The target is the N-terminal domain of a bacterial dihydrodipicolinate reductase, an enzyme of lysine biosynthesis, and the binder is a nanobody, a single antibody domain that makes most of its contacts through three loops, CDR1, CDR2 and CDR3. The chosen site poses a mixed chemical problem. Its middle is greasy, with Val23 and Leu24 on a helix and Phe30, Val80 and Ile82 on neighbouring strands, while its rim is polar, with Gln26 and Asn27 where the helix gives way to a loop and Asp79 in another loop. A good binder must bury oily side chains against the middle without leaving polar groups on the rim unsatisfied. The structures and the effects described here are all model-based predictions, and none has been tested experimentally.

Target sequence: MKKNIVKIGLIGFGKTGKAVASVLLQNKNFSLKWVMKRSHTLENRNTAEYLGIDSDETGRIYSSETTPIAELLDSQPVDVIIDFSSGTGIYTYG

Starting nanobody, numbered sequentially along the chain: QVQLQESGGGLVQAGGSLRLSCAASGTLGSLNIMGWYRQAPGKEREFVAAIGSGGGTAYADSVKGRFTISRDNAKNTVYLQMNSLKPEDTAVYYCAVLDIDIRGPSANHYWGQGTQVTVSS

Predicted structure:
């Protein structure tokens, strides 16, 4: 049995980003620690609440114009970054 | 490496049904998201549906109530049941897998070759 929850940061919150976030939030093996997008739209909203997902996750949506990604990586470290902002990329941090 | 093999596409009359399948083979991690995207001629590829290894789902608004995504974890296979098909659903449908299991060499996003779905009026 895996005890470790995979911590995920998500960059990009368009249709694909929202769909992936929804799926992640429905699976207790993942913790969606933060979502980052360029604009201020939805900034500081709880991601699960915004998407209507019944989840205890407290992750919020951040704007890269307000919060440098380095600050998020320091305060809310993740195992994987999924990046939909300019093409699909998956990056591991560890 | 993960290889994706799609099947089930074809020609169907409006109002009909098709079931797409996509089998993932190779070293797929147990933590993954499988899904379907489609691309109609002259349009950008668009999201259709996704399902996580834990069973959570997401659907594009244009297909909600008509399409159902499901998966068989033992076979690493994802299915898309497409009912009440419309000519607007005509597209190449691509299977996609997002492997987020960090125990592998690297997580990656894999794409199938696509299967044509044509809905005639």
């Amino acid at each position: 049995m895996k005890k470790n929850i995979v911590k995920i940061g998500l960059i990009g919150f368009g249709k694909t980003g929202k769909a992936v976030a929804s799926v992640l939030l429905q699976n207790k093996n993942f913790s969606l620690k933060w979502v980052m997008k360029r604009s201020h739209t939805l900034e500081n909203r709880n991601t699960a609440e915004y998407l209507g997902i019944d989840s205890d996750e407290t992750g919020r949506i951040y704007s890269s114009e307000t919060t440098p990604i380095a600050e998020l990586l320091d305060s809310q470290p993740v195992d994987v970054i999924i990046d939909f902002s300019s093409g699909t990329g998956i990056y591991t941090y560890g | 490496q993960v290889q994706l093999q799609e099947s089930g596409g074809g020609l169907v009359q409006a109002g009909g049904s098709l079931r797409l399948s996509c089998a993932a083979s190779g070293t797929l991690g147990s933590l993954n998201i499988m899904g379907w995207y489609r691309q109609a001629p002259g349009k950008e590829r668009e999201f259709v549906a996704a399902i996580g290894s834990g069973g959570g789902t997401a659907y594009a608004d244009s297909v909600k109530g008509r399409f159902t995504i499901s998966r068989d974890n033992a076979k690493n296979t994802v299915y898309l049941q497409m009912n009440s098909l419309k000519p607007e659903d005509t597209a190449v449908y691509y299977c996609a897998v997002l492997d987020i299991d960090i125990r592998g060499p690297s997580a990656n996003h894999y794409w199938g070759q696509g299967t044509q779905v044509t809905v005639s009026s």

In the starting model, the binder's Ile33 (CDR1) sat against the target's Val23 and Leu24, Leu31 (CDR1) against Asn29 and Phe30, and Ile100 (CDR3) against Phe30. Leu98 (CDR3) covered Ile82 and Ile90. CDR2 lay over the polar end of the helix, where the backbone of Thr57 hydrogen-bonded to Gln26. Each step below changed the parent sequence, meaning the best design up to that point.

The first step made the change S53D in CDR2. It was predicted to bind more tightly than the starting design, and it became the parent sequence. Ser53 had only grazed the target's Asn27, whereas Asp53 formed a hydrogen bond with it. A likely reason is that the charged side chain is a stronger polar partner for the amide of Asn27.

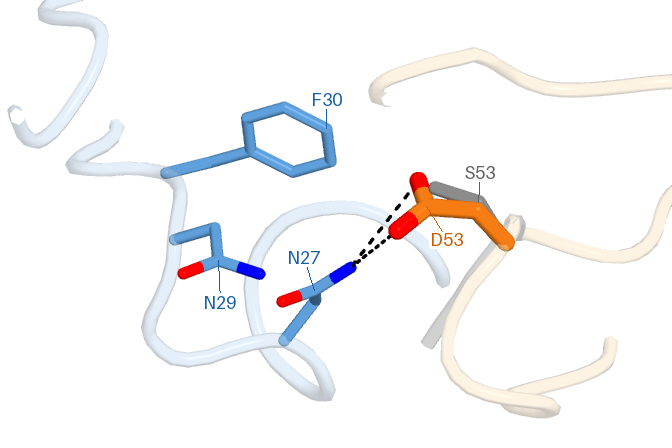
S53D beside the target's Asn27, Asn29 and Phe30, with the old side chain in gray, the new one in orange and the target's residues in blue. Dashes in these pictures mark polar contacts in a single prediction; a bond that most other predictions lack is treated as absent in the text.

The next step tried G52L, one position earlier in CDR2. Computed binding went down by a large margin, and Gly52 was kept. The glycine had lain close to Val23 with only slight contact, and with leucine the model no longer placed this residue reliably. Leucine is oily, as Val23 is, so the trouble was probably its bulk.

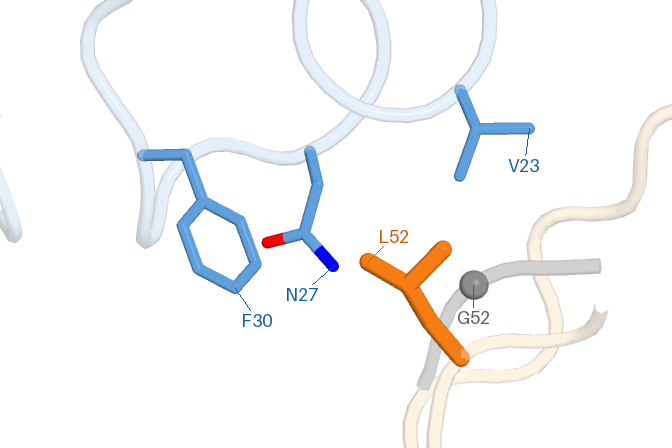
G52L in CDR2, with the target's Val23, Asn27 and Phe30.

G56A, also in CDR2, added a single methyl group. It scored far below the parent sequence and was dropped. Gly56 had skimmed Val23 and Gln26; Ala56 pressed more firmly on both, yet the hydrogen bond from the Thr57 backbone to Gln26 disappeared, as did the contact between Ile102 and Asp79. The extra methyl may have cost the loop its close fit, so more contact at one residue did not mean a better interface.

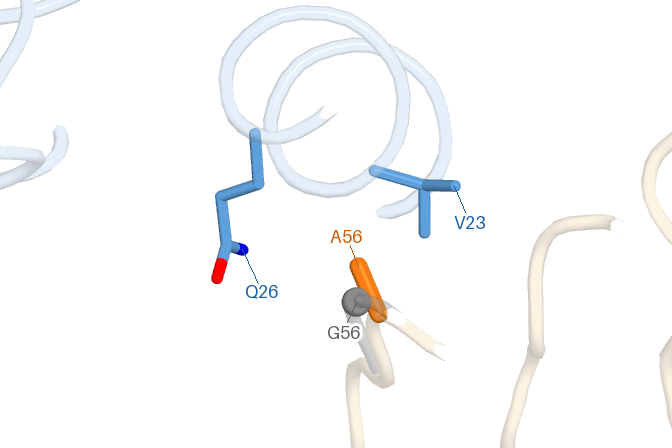
G56A in CDR2, with the target's Val23 and Gln26.

In CDR3, I100Y exchanged an oily side chain for a larger aromatic one with a hydroxyl group. The variant was far inferior by the score, and Ile100 stayed. Ile100 had rested on Phe30, but no dependable placement was found for Tyr100. The added size and polarity probably suited this greasy pocket badly, although the model does not show which mattered more.

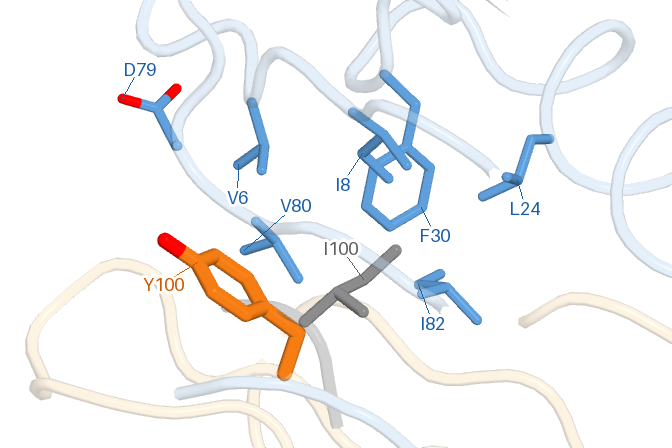
I100Y in CDR3, with nearby target residues including Leu24, Phe30, Val80 and Ile82.

H109I, near the end of CDR3, replaced a polar ring with an aliphatic chain. It was predicted to weaken binding greatly and was not carried forward. His109 had touched Thr88 and Ile90; Ile109 kept only Ile90, the modelled pose shifted, and Ile102 lost Asp79. Isoleucine cannot form the polar interactions open to histidine, which may be why it fared badly beside a threonine.

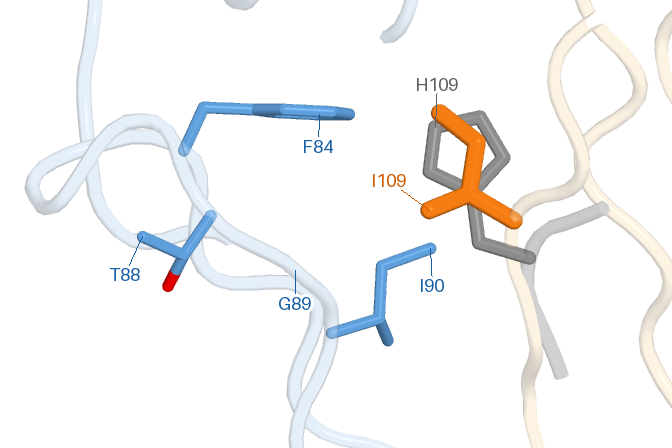
H109I in CDR3, with the target's Phe84, Thr88, Gly89 and Ile90.

D53F returned to the position changed in the first step. It scored below the parent sequence, a clear loss though not among the largest, and Asp53 remained. The hydrogen bond to Asn27 vanished and Phe53 settled on nothing in particular. The pose moved, giving Pro105 a backbone hydrogen bond with Ile81 but costing Ile102 and His109 their contacts with Asp79 and Thr88. An aromatic ring offers little to a polar asparagine, which fits the loss.

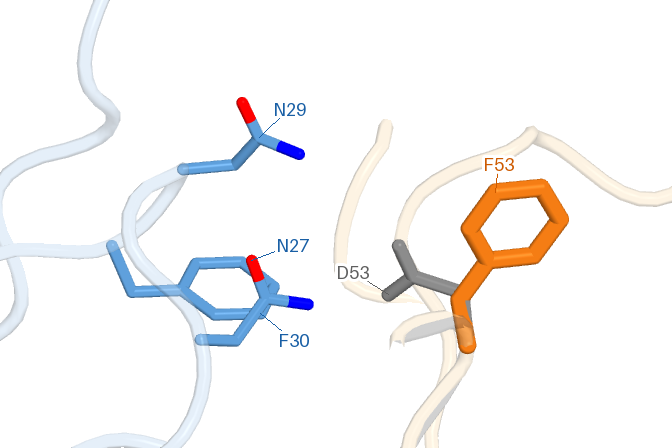
D53F in CDR2, with the target's Asn27, Asn29 and Phe30.

D53N kept nearly the same shape at that position but removed the charge. It too was predicted to bind more weakly than the parent sequence, and Asp53 stayed. Asn53 only brushed Asn27, without the hydrogen bond. New hydrogen bonds from Tyr37 to Thr16 and from the Gly104 backbone to Thr92 did not make up the difference. Because the two side chains are so alike in size, the charge of aspartate appears to be what helped.

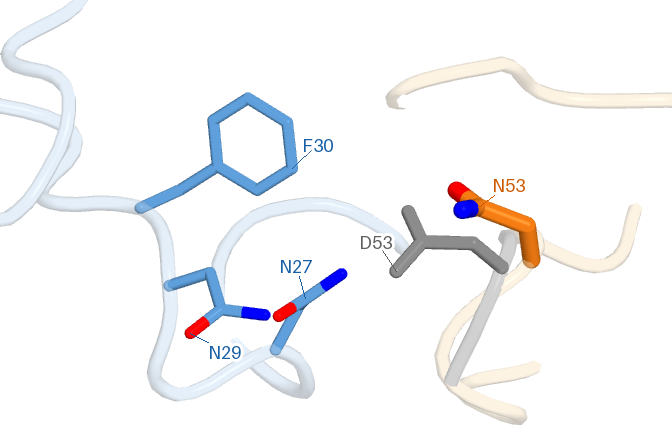
D53N in CDR2, with the target's Asn27, Asn29 and Phe30.

G56I put a branched, oily side chain where alanine had already been tried. Computed binding dropped sharply, and Gly56 was retained. The light contact with Val23 and Gln26 gave way to a residue the model could not place with confidence. As with alanine, the simplest reading is that there is little spare room here.

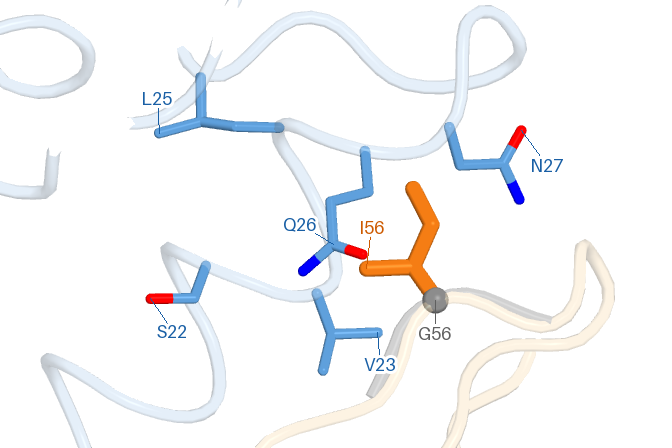
G56I laid onto the earlier design's pose, with target residues including Val23, Gln26 and Asn27.

I33N moved to CDR1, exchanging an oily side chain for a polar amide. The variant scored far below the parent sequence, so Ile33 was kept. Ile33 had nestled against Val23 and Leu24, while the position of Asn33 was left uncertain. An amide gains little from two aliphatic neighbours and pays a price for leaving water, a plausible cause of the loss.

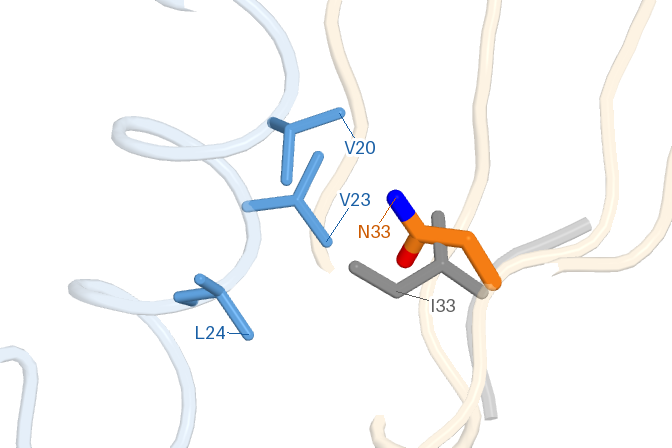
I33N laid onto the earlier design's pose, with the target's Val20, Val23 and Leu24.

G52N tested a polar side chain where leucine had been tried. It was predicted to weaken binding severely, and glycine remained at 52. Again the slight contact with Val23 was replaced by an unreliable placement. Since an oily and a polar side chain both failed, having any side chain at all seems to be the difficulty.

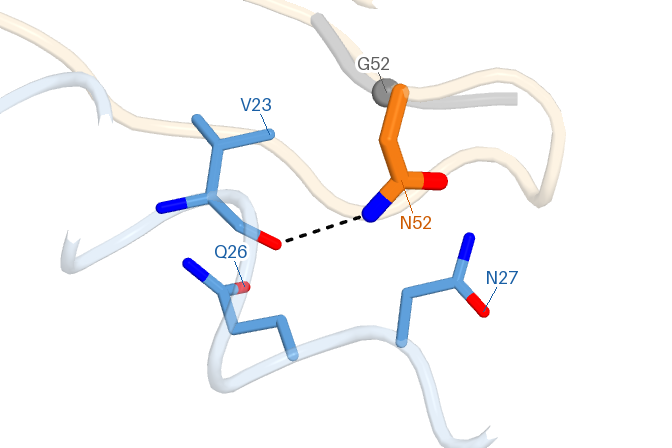
G52N in CDR2, with the target's Val23, Gln26 and Asn27.

A double change, G52L with G54Q, altered two glycines of CDR2 together. The pair was far inferior by the score, and neither change was kept. Gly52 had sat near Val23 and Gly54 near Asn27; neither replacement was positioned with confidence. G52L had done similar harm alone, so this step says little about Gln54 itself.

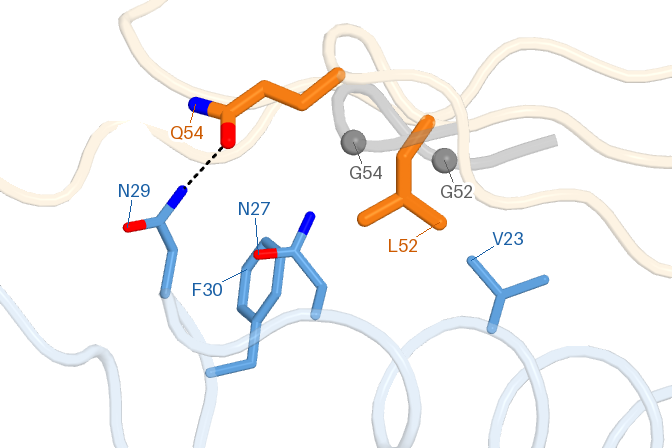
G52L and G54Q in CDR2, with the target's Val23, Asn27, Asn29 and Phe30.

L31R, in CDR1, swapped an oily side chain for a long, positively charged one. The score hardly moved, and the parent sequence was left as it was. Arg31 still covered Asn29 and Phe30, reached Val6 and added a hydrogen bond to Asn29, while the binder's Asp53 came to rest on Phe30. Perhaps the polar gain was offset by the cost of drawing a charge out of water.

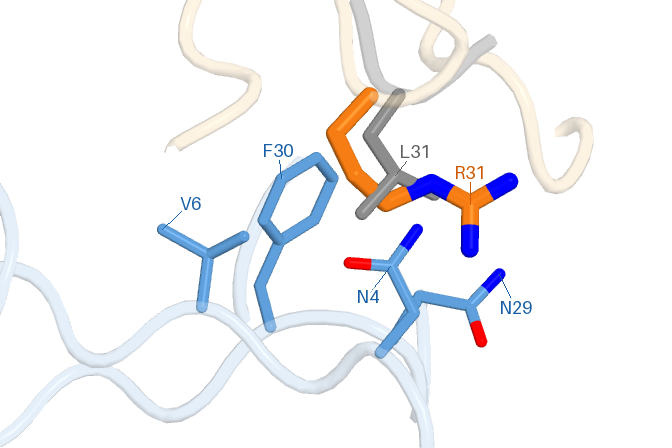
L31R in CDR1, with the target's Asn4, Val6, Asn29 and Phe30.

Another double change joined G56K in CDR2 to I102L in CDR3. Together they were predicted to bind much more weakly, and both were discarded. Gly56 had lightly met Val23 and Gln26, and Ile102 had leaned on Val6 and Asp79; afterwards neither residue had a trustworthy position. Lysine's bulk at 56 is a likely contributor, given the earlier failures there, but the effect of Leu102 cannot be separated out.

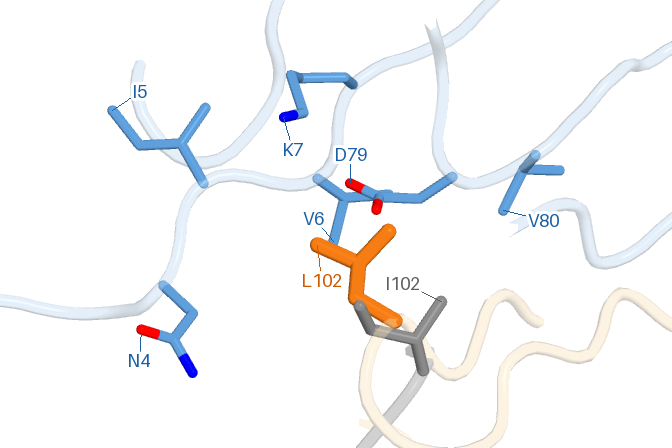
I102L laid onto the earlier design's pose, with target residues including Val6, Asp79 and Val80.

N32W introduced a large aromatic side chain into CDR1. It scored below the parent sequence, and Asn32 stayed in place. Asn32 had come only marginally near Phe30, and Trp32 made no lasting contact with the target at all. A big oily surface that finds no partner is likely to remain exposed to water, which would bring no benefit.

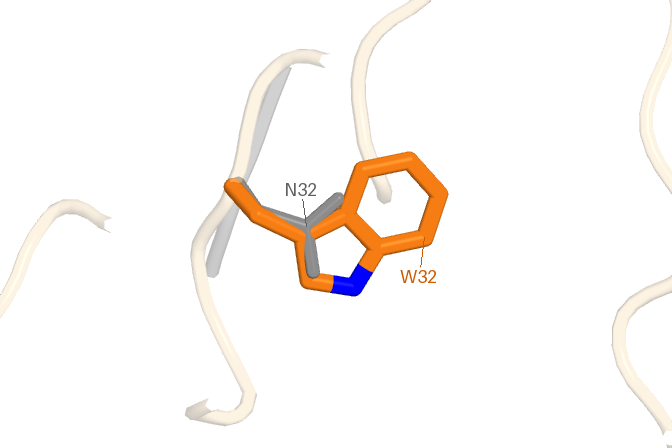
N32W in CDR1, with no target residue close enough to be drawn.

G56P and I100V were then changed together, in CDR2 and CDR3. Computed binding went down heavily, and the parent sequence was unchanged. The brief contacts of Gly56 with Val23 and Gln26, and the packing of Ile100 on Phe30, were replaced by two uncertain placements. Proline stiffens a backbone and may have disturbed CDR2, but the pair leaves open whether the shorter valine did harm as well.

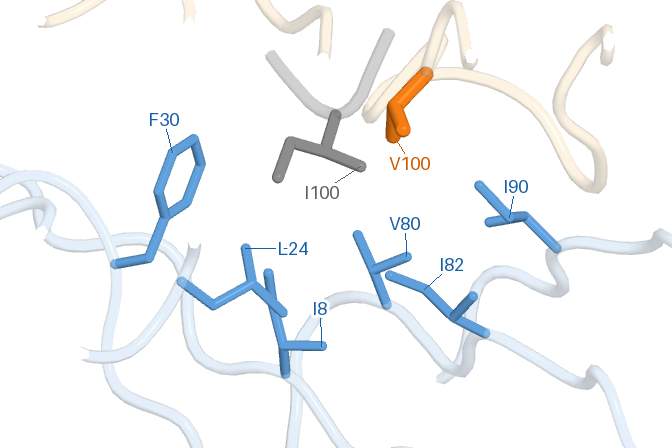
I100V in CDR3, with nearby target residues including Phe30, Val80 and Ile82.

I33A kept position 33 nonpolar but cut the side chain short. The variant was predicted to bind far more weakly, and Ile33 was retained. The contacts with Val23 and Leu24 were no longer modelled with confidence. With asparagine also rejected here, the position seems to need a side chain that is both oily and large enough to fill the space.

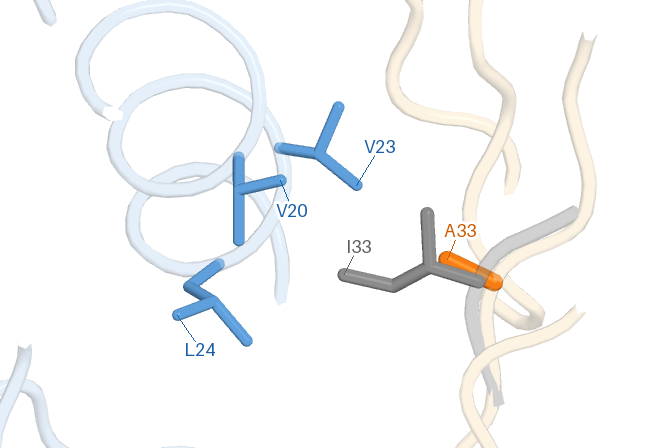
I33A laid onto the earlier design's pose, with the target's Val20, Val23 and Leu24.

G54A placed a methyl group in CDR2 next to Asp53. It scored level with the parent sequence and was not adopted. Ala54 made firmer contact with Asn27 than glycine had, and Ile100 gained Ile8, but His109 lost Thr88. A small side chain was evidently tolerated here, though a methyl group has no polar interaction to offer an asparagine.

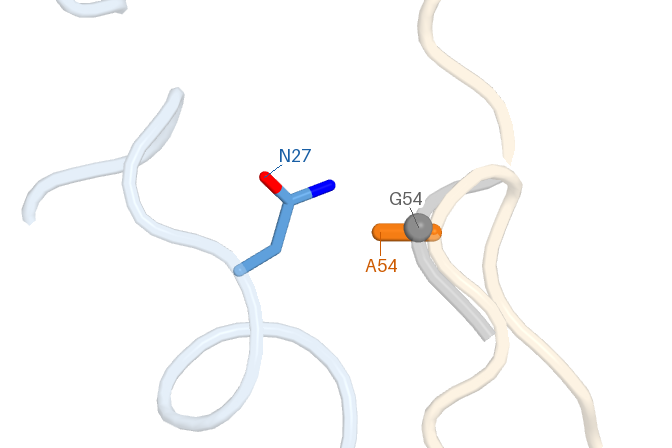
G54A in CDR2, with the target's Asn27.

G54D put a negative charge at the same position. It was superior by the score, and the parent sequence now carried Asp54 alongside Asp53. Asp54 lay against Asn27, Ile100 extended its packing to Val80, and the backbones of Pro105 and Ala107 both hydrogen-bonded with that of Ile81, while Ile102 let go of Asp79. Alanine had also touched Asn27 without any gain, so the acid's charge is the likelier source of the improvement.

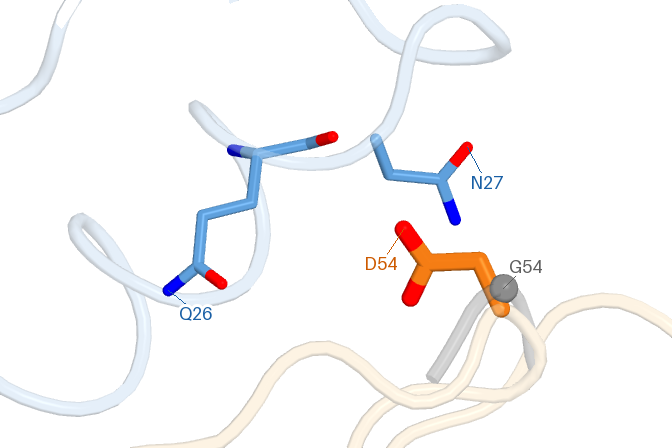
G54D in CDR2, with the target's Gln26 and Asn27.

G29S in CDR1 and N108E in CDR3 were changed together. The pair was predicted to strengthen binding by a large margin, and both changes entered the parent sequence. Neither position touched the target before or after, so the contacts do not explain the gain. The added negative charge of Glu108 might act at a distance, but that is a guess, and the credit cannot be divided between the two.

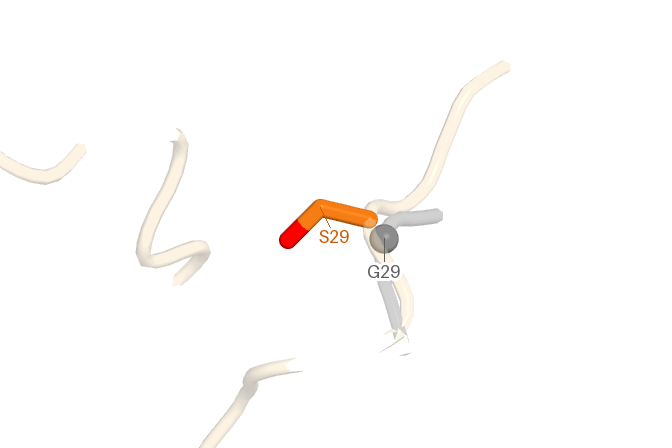
G29S in CDR1, with no target residue close enough to be drawn.

That last parent sequence was the best design overall, carrying G29S, S53D, G54D and N108E, and its predicted binding was far stronger than that of the starting nanobody.

Best design: QVQLQESGGGLVQAGGSLRLSCAASGTLSSLNIMGWYRQAPGKEREFVAAIGDDGGTAYADSVKGRFTISRDNAKNTVYLQMNSLKPEDTAVYYCAVLDIDIRGPSAEHYWGQGTQVTVSS

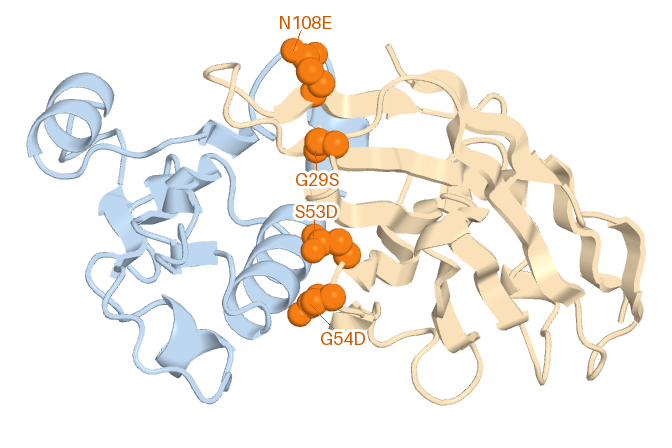
The whole complex of the best design, with the target in pale blue, the binder in pale orange and the side chains that differ from the start as orange spheres.

In this modelled complex, the predictions favor a greasy core framed by polar contacts. Position 33 carried much of the core: it wanted isoleucine, against Val23 and Leu24, and accepted neither a polar nor a shortened side chain. Ile100, lying on Phe30, Val80 and Ile82, was also best left alone; tyrosine failed there, while valine was tried only beside a harmful partner. Position 31 was more forgiving, taking leucine or arginine about equally well.

Over the polar end of the helix, the predictions favor acidic side chains at 53 and 54, near Asn27. At 53 the acid outscored serine, asparagine and phenylalanine, and at 54 it outscored glycine and alanine. Glycines 52 and 56 should stay: every replacement tried there scored far lower, alone or in a pair, and crowding is the probable cause. His109, whose side chain ended up hydrogen-bonded to the backbone of Asp83, should not become isoleucine, and a large aromatic at 32 found nothing to hold.

Two cautions remain. Added contact was a poor guide by itself, since G56A gained it locally and still lost badly. And the large benefit of G29S with N108E came from positions outside the interface, so it is best treated as a property of the pair until each change is examined alone.